# Swapping side chains on a minibinder against a streptococcal CHAP domain

The binder covered a surface built mostly from loops, with a helical patch alongside and several aromatic side chains to pack against. That surface belongs to a CHAP domain-containing protein from Streptococcus, and the binder was a 70-residue design with four helices.

Target sequence: MGASSITSTSSASVIEGQTYVEHWSDGEAYSHNLLVHRYGITAGQSRDGGGVTASGVPDGYSLVKTIDTSGYTATSYPWGQCTWFVYNRAKEFGISYDMYMGNGGDWRNKAGYQTTHTPTEHSAISFAPGQANSDPTYGHVVFVEQVKSDGSILVSESNALGLGVISYRVFDAETAKQFTYVIGK

Starting binder: QPLRLEDFSPEKREALRQFMEWNAEFYAMSPEERAEYYRGEGGFDEEYFEPQFKFAEDPELRAFVQSLYQ

Backbone model:
């Protein structure tokens, strides 16, 4: 069912305690459920997978630079996706990933990039499909904002809470050592 | 600021629809399928990616999509 003509009157619907009702003018109608389901908006797919997903930087952690995605450029990565965020965020630190890294889970296998299991500040963590509650088909990619002296890490990400919605997770040292860090150039 | 889909012009609503459809299609592609639209050296087929750029340049459309998750 596409975004073309739907002539019926839309009705309010509830997803996880929210009401999502949208109307296309000129006799077309869409609900938020249809947009989420049809077009891959991943509302409700954000889950912690060994960490606590937070809308703000957790106590005890800090960012070197504030995150403001309003100035992020359009890229080959779809807007709002994890890949789009990490690509742009890394550039704020003078760190490059090419535009062909793939889905988040593919970054760990990209030829020409060094990987390590040692937590590395301002690198990307590429989660394999299902790792750390990532998408079971595509995996996920996040940016390492801070590695603390105790070995714990703060990461930032998009599309854990929703497309283009920035959130944070903290992982303890033992968990962080299990991840694949993709070193940018 | 609660943006409503019905408050957008038909042109903006079409840009949103095109982006959403493009995003779902592109994200499901394999690396081999995506290669058809890459041009090397960080380039890509700008015509194919137009829905991405047209959407991404519009802060109201971006804010609307973000609001769907709140």
């Amino acid at each position: 069912m596409g975004a073309s003509s739907i002539t019926s009157t839309s009705s309010a619907s509830v997803i996880e305690g929210q009401t999502y009702v949208e109307h296309w003018s000129d006799g077309e109608a869409y609900s938020h459920n249809l947009l989420v389901h049809r077009y891959g908006i991943t509302a409700g797919q954000s889950r912690d997978g060994g960490g606590v997903t937070a809308s703000g930087v957790p106590d005890g952690y800090s960012l070197v630079k504030t995150i403001d995605t309003s100035g992020y450029t359009a890229t080959s990565y779809p807007w709002g996706q994890c890949t789009w965020f990490v690509y742009n965020r890394a550039k704020e630190f003078g760190i490059s990933y090419d535009m062909y890294m793939g889905n988040g889970g593919d970054w760990r296998n990209k030829a020409g990039y060094q990987t390590t299991h040692t937590p590395t500040e301002h690198s990307a963590i590429s989660f394999a499909p299902g790792q750390a509650n990532s998408d079971p088909t595509y995996g996920h990619v996040v940016f390492v904002e801070q590695v603390k002296s105790d070995g714990s890490i703060l990461v930032s990400e998009s599309n854990a809470l929703g497309l283009g919605v920035i959130s944070y997770r903290v992982f303890d040292a033992e968990t962080a050592k299990q991840f694949t860090y993709v070193i940018g150039k | 600021q609660p943006l409503r889909l019905e408050d957008f012009s038909p042109e903006k609503r079409e840009a949103l629809r095109q982006f959403m459809e493009w995003n779902a299609e592109f994200y499901a592609m394999s690396p081999e399928e995506r290669a058809e639209y890459y041009r090397g050296e960080g380039g890509f087929d700008e015509e194919y990616f137009e829905p991405q750029f047209k959407f991404a340049e519009d802060p109201e459309l971006r804010a609307f999509v973000q609001s769907l998750y709140q």

All structures and outcomes here were predicted by computation, and none was measured in an experiment. A script chose the swaps. Each variant was built on, and compared with, the baseline, meaning the best design up to that point.

## 1. A28T + R34Y

Predicted binding was weaker with A28T + R34Y. Binder A28, in helix 1, had only grazed target Y138, while R34, in helix 2, had hydrogen-bonded to target N103. Tyrosine lacks arginine's flexible, charged tip and may have been unable to keep that bond. The variant could not be placed reliably on the target, so the cost could not be assigned to either swap.

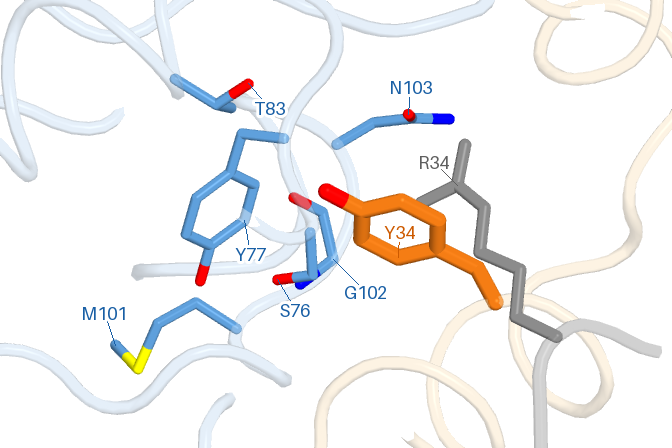
R34Y near target M101, G102 and N103, overlaid on the earlier pose, with the old side chain gray, the new one orange and target residues blue. In every panel, a dashed line is a polar contact in that particular model; some don't hold up in repeat predictions, and the text doesn't count them.

## 2. R62Q

R62Q came out ahead in the prediction and became the baseline. This helix 4 position packed against target W79 both before and after. The binder shifted, adding contacts from its F44, Q52 and F64 to target T75, A74 and W24, respectively. The shorter, neutral glutamine may have let it settle more closely, since the gains appeared away from the swap itself.

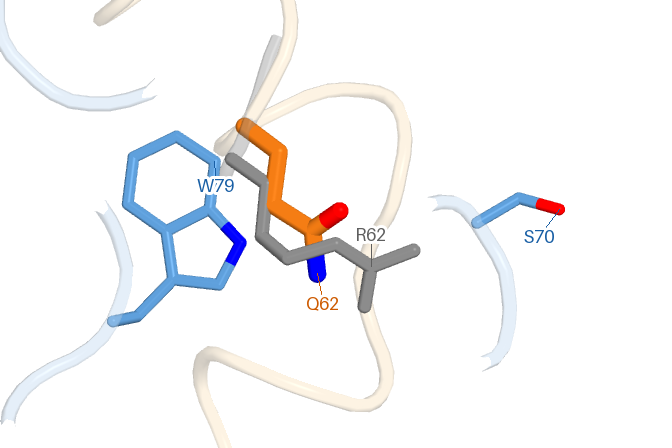
R62Q with target S70 and W79.

## 3. Q52T + Q62K

The calculation strongly disfavored Q52T + Q62K. Binder Q52, in helix 3, had hydrogen-bonded to the backbone of target A74, T75, Y77 and W79, and Q62 had rested on W79. No dependable pose emerged for the variant. Threonine is short, branched and has no side-chain amide, so it probably could not reproduce that network, although the lysine may also have contributed.

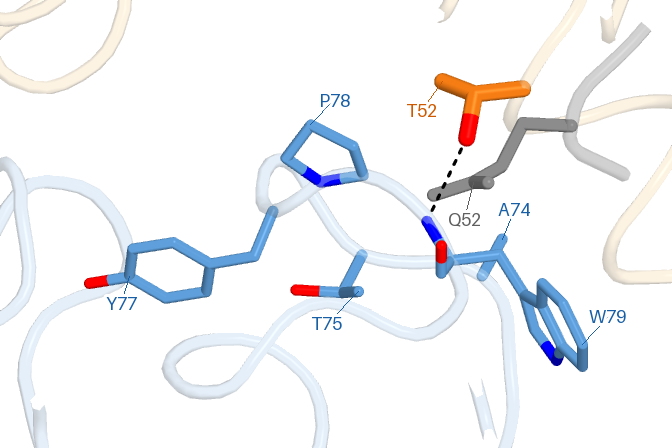
Q52T beside target A74, T75, Y77, P78 and W79.

## 4. L5T + L68F

With L5T + L68F, predicted affinity decreased sharply. Binder L5, in the N-terminal loop, had packed on target W24, and L68, in helix 4, on target H32 and L35. Threonine offers less hydrophobic surface, while phenylalanine needs more room against the target's helix. Either could have mattered, but the modelled complex was too uncertain to tell.

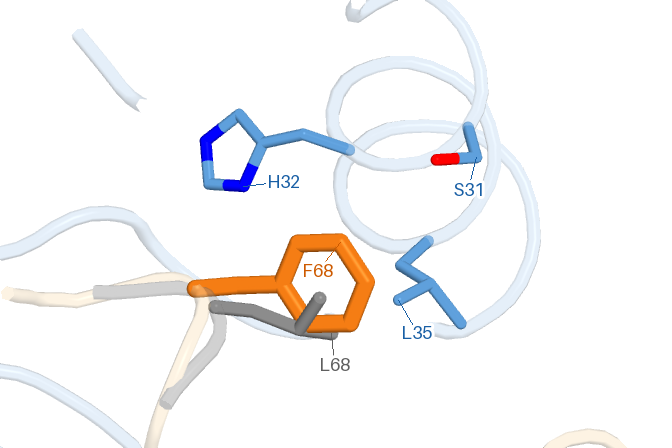
L68F next to target S31, H32 and L35.

## 5. E46Q + Q52N

E46Q + Q52N was predicted to bind better, and both swaps were carried forward. Binder position 46, in helix 3, had no consistent target contact in either form. N52, one carbon shorter than glutamine, kept the hydrogen bonds to the backbone of target T75, Y77 and W79 and the packing on P78, but let go of A74.

As the pose adjusted, binder F19 reached target L163 and binder F53 reached target T75, while binder F64 left target W24. An amide appeared to suit this exposed backbone at either length, though the gain could also have come from removing the charge at 46.

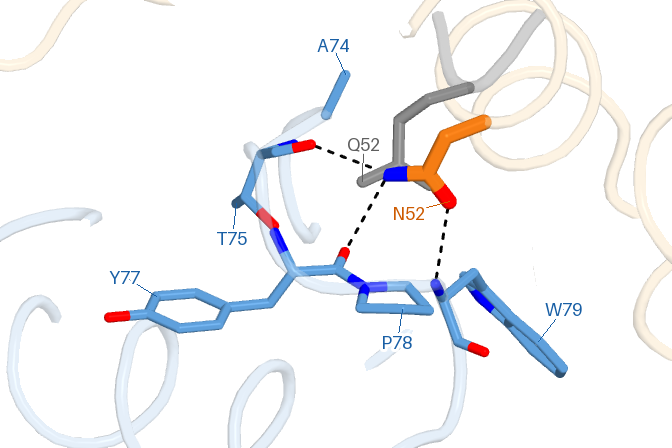
Q52N among target A74, T75, Y77, P78 and W79.

## 6. F49M + L68K

F49M + L68K fell far behind in the prediction. In binder helix 3, M49 still packed on target S76, as phenylalanine had. K68 gave up leucine's contact with target L35 and only brushed target W24. The shifted binder picked up contacts with target Y138 and W24, but lost others with T75, M99 and Y100. A charged side chain at a hydrophobic contact was a plausible cause, though it was not tested alone.

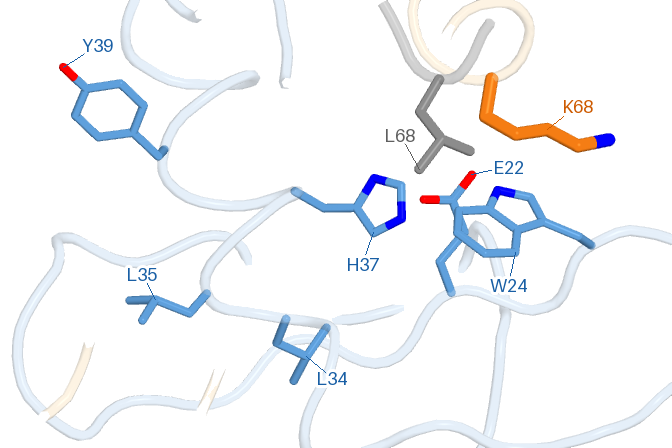
L68K with target W24, L34, L35 and Y39.

## 7. F53A + Q66R

Predicted affinity increased with F53A + Q66R, making this the new baseline. Binder F53, in helix 3, had packed on target A74 and T75, whereas alanine scarcely reached A74. In helix 4, R66 retained glutamine's packing on target W79, G164 and V165 and its hydrogen bond to the G164 backbone. It also added a hydrogen bond to target T69.

The binder moved, so that its Y27 replaced its N23 as the partner of target Q81. Binder Y37 gained a bond to the backbone of target S76, and binder G42 and G43 lost theirs to target Y100. Arginine's reach may have helped, but so might the room freed at 53.

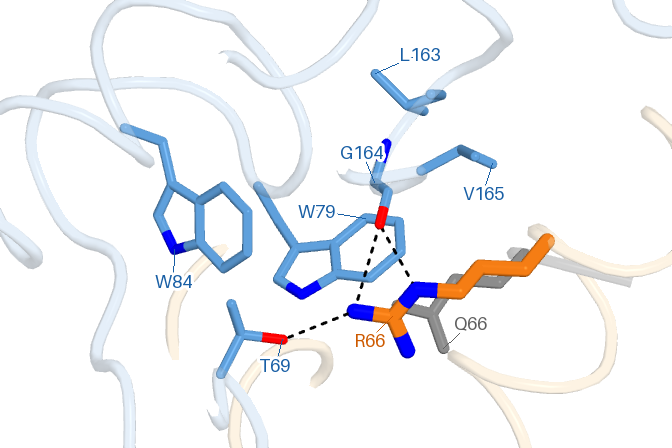
Q66R with target T69, W79, G164 and V165.

## 8. A24E + F55V

Predicted binding was much weaker for A24E + F55V. Binder A24, in helix 1, had sat against target Y39, but glutamate made no lasting contact. V55, in helix 3, still touched target W79 with a smaller side chain. The pose shifted, bringing binder A56 onto W79 and taking binder F64 off target Y30. The loss of an aromatic partner for W79, the new acid, or both could have been responsible.

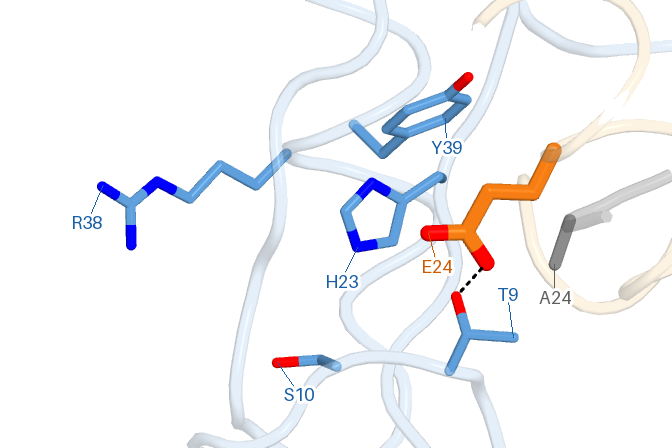
A24E near target H23, R38 and Y39.

## 9. R66E

On its own, R66E caused a large drop in predicted affinity. Binder E66 still packed on target W79, but lost both hydrogen bonds, to target T69 and the G164 backbone, along with the packing on G164 and V165. Glutamine and arginine can both donate hydrogen bonds, whereas charged glutamate can only accept them. Since both had bonded to G164, the site appeared to want a donor.

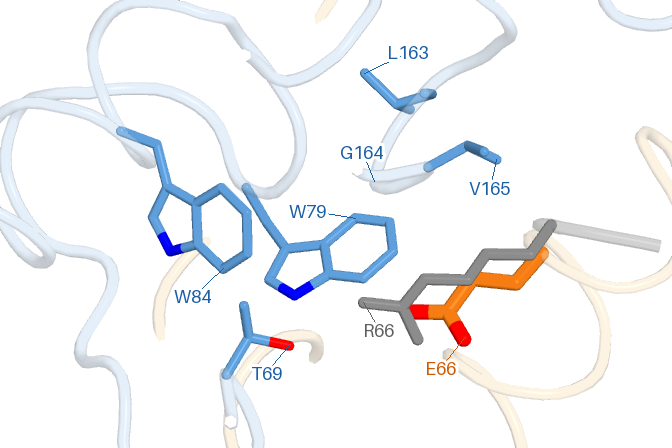
R66E with target T69, W79, G164 and V165.

## 10. Y27M + F55W

Y27M + F55W was predicted to bind far worse. Binder Y27, in helix 1, had packed on target P78 and Y138 and hydrogen-bonded to Q81, and binder F55 had lain against target W79. Methionine has neither tyrosine's ring nor its hydroxyl, and tryptophan may have been too bulky at 55. With no trustworthy pose, both explanations remained guesses.

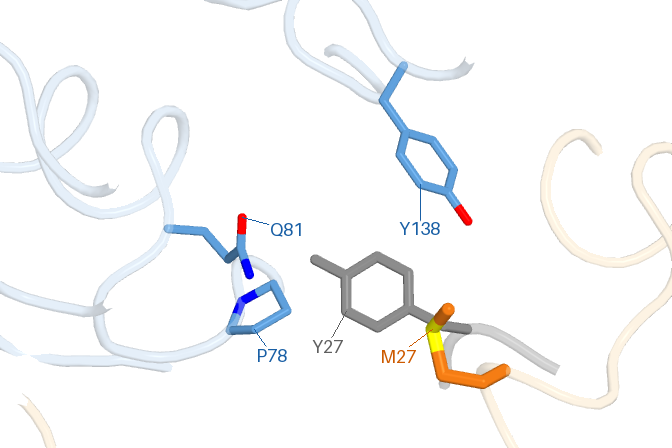
Y27M, overlaid on the earlier pose, near target P78, Q81 and Y138.

## 11. R13E + F19L

R13E + F19L was heavily disfavored by the calculation. Both positions lay in binder helix 1, where R13 had no regular partner on the target and F19 packed on target W79. The prediction did not settle on a binding arrangement. Losing an aromatic ring beside the tryptophan was the more direct explanation, but the charge reversal could have affected the binder's own fold.

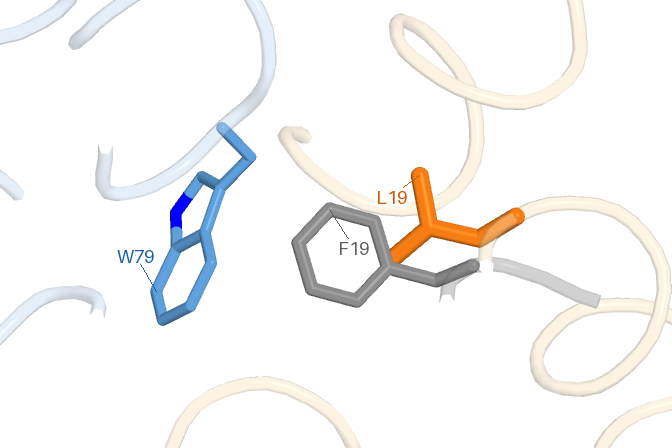
F19L beside target W79.

## 12. F19A + Y27I

Predicted affinity fell steeply with F19A + Y27I, and the binder's placement became uncertain. These swaps removed two rings from helix 1, one that had met target W79 and one that had met target P78, Q81 and Y138. Alanine has little reach and isoleucine has no hydrogen-bonding side chain, so both contacts probably suffered.

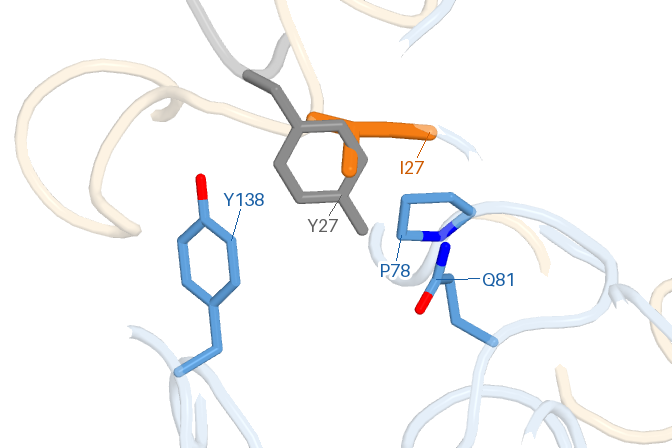
Y27I, superimposed on the earlier pose, with target P78, Q81 and Y138.

## 13. F19L + F64W

F19L + F64W came out well behind in the prediction. Binder F19 had packed on target W79 and binder F64, in helix 4, on target Y30, but neither replacement held a steady contact. Binder L68 also left Y30 as the pose shifted. All variants lacking F19 had now fared much worse, suggesting that its ring mattered, although each carried a second swap.

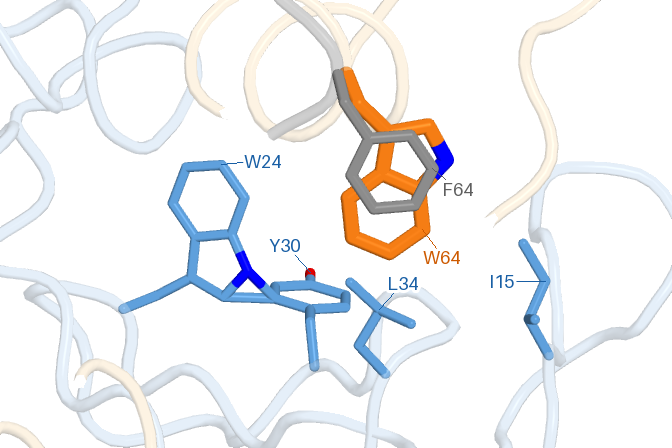
F64W near target W24, Y30 and L34.

## 14. F49W

F49W left predicted binding essentially unchanged, and the baseline stayed. Binder W49 kept phenylalanine's packing on target T75 and S76 and extended to Y100. Elsewhere, binder Y27, F64 and V65 lost contact with target Y138, Y30 and L163, respectively. There seemed to be room for a larger ring, with the gain perhaps offset by those losses.

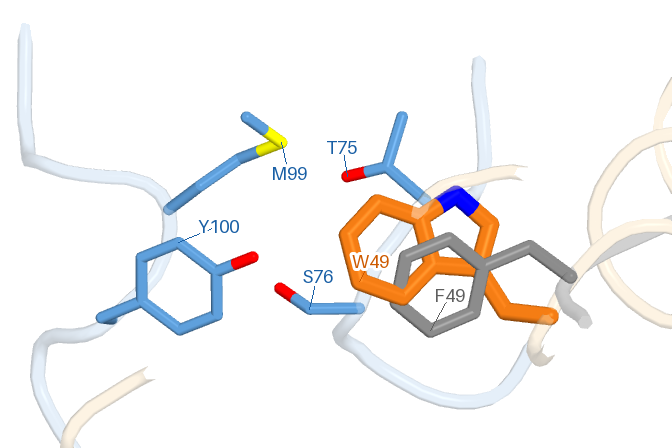
F49W with target T75, S76, M99 and Y100.

## 15. A56L

A56L alone made predicted binding far weaker. Binder A56, at the end of helix 3, had fitted against target T73 and A74. The leucine variant had no credible pose, so no clash could be seen directly. Most likely the gap that held a methyl group could not accommodate a larger, branched side chain.

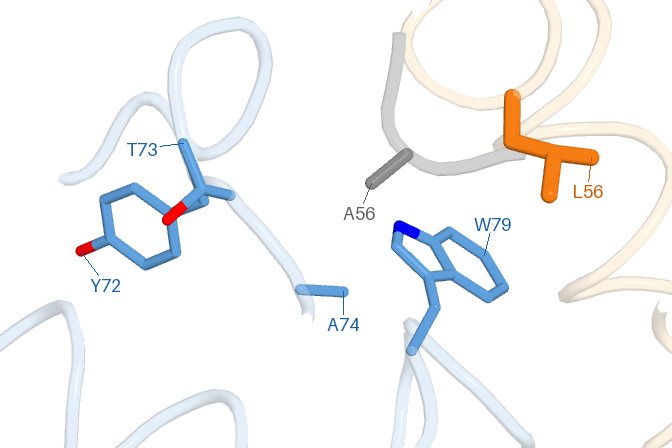
A56L, placed on the earlier pose, beside target Y72, T73, A74 and W79.

## 16. A24K

The prediction put A24K about level with the baseline, so it was not kept. Binder K24 packed on target Y39 as alanine had, probably through its hydrocarbon stem. The pose shifted, and binder A53 gained a backbone-to-backbone hydrogen bond with target A74. Size alone was therefore an unlikely explanation for the earlier result with A24E + F55V.

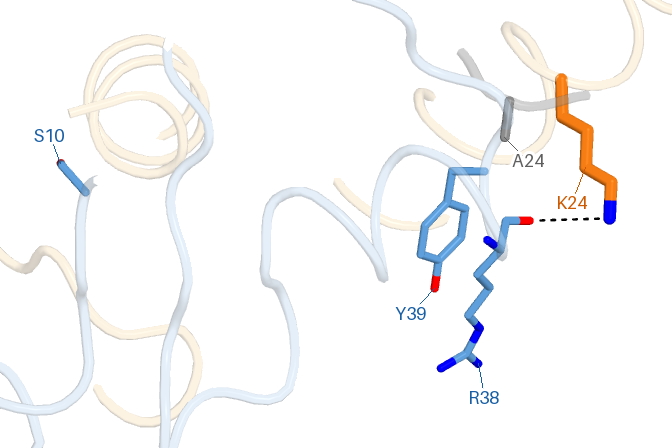
A24K near target S10, R38 and Y39.

## The best design and what the target wants

The best design came from variant 7 and carried E46Q + Q52N + F53A + R62Q + Q66R. It was predicted to bind far better than the start, with a confidently modelled interface.

Final binder: QPLRLEDFSPEKREALRQFMEWNAEFYAMSPEERAEYYRGEGGFDQEYFEPNAKFAEDPELQAFVRSLYQ

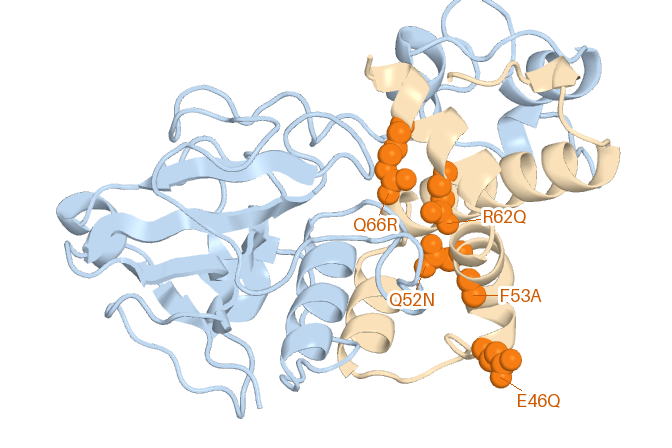
The final complex, with the target pale blue, the binder pale orange and the side chains changed from the start shown as orange spheres.

The predictions favored surrounding target P78 and W79. Binder W22, F26 and Y27 covered the proline, while F19, F55, Q62, V65 and R66 met the tryptophan. Glutamine was preferred to arginine at binder position 62. Keeping F19, Y27 and F55 looked safest, as did keeping F64 and L68 against target Y30 and L35, though that evidence came from paired swaps.

For the polar contacts, the calculation favored an amide at binder position 52, facing the backbone of target T75, Y77 and W79, and a long hydrogen-bond donor at 66, facing target G164 and T69. Binder position 49 accepted phenylalanine or tryptophan, and 24 accepted alanine or lysine. The clearest things to avoid, each predicted to weaken binding greatly on its own, were glutamate at binder position 66 and leucine's bulk at 56, where target T73 and A74 appeared to leave room only for a small side chain.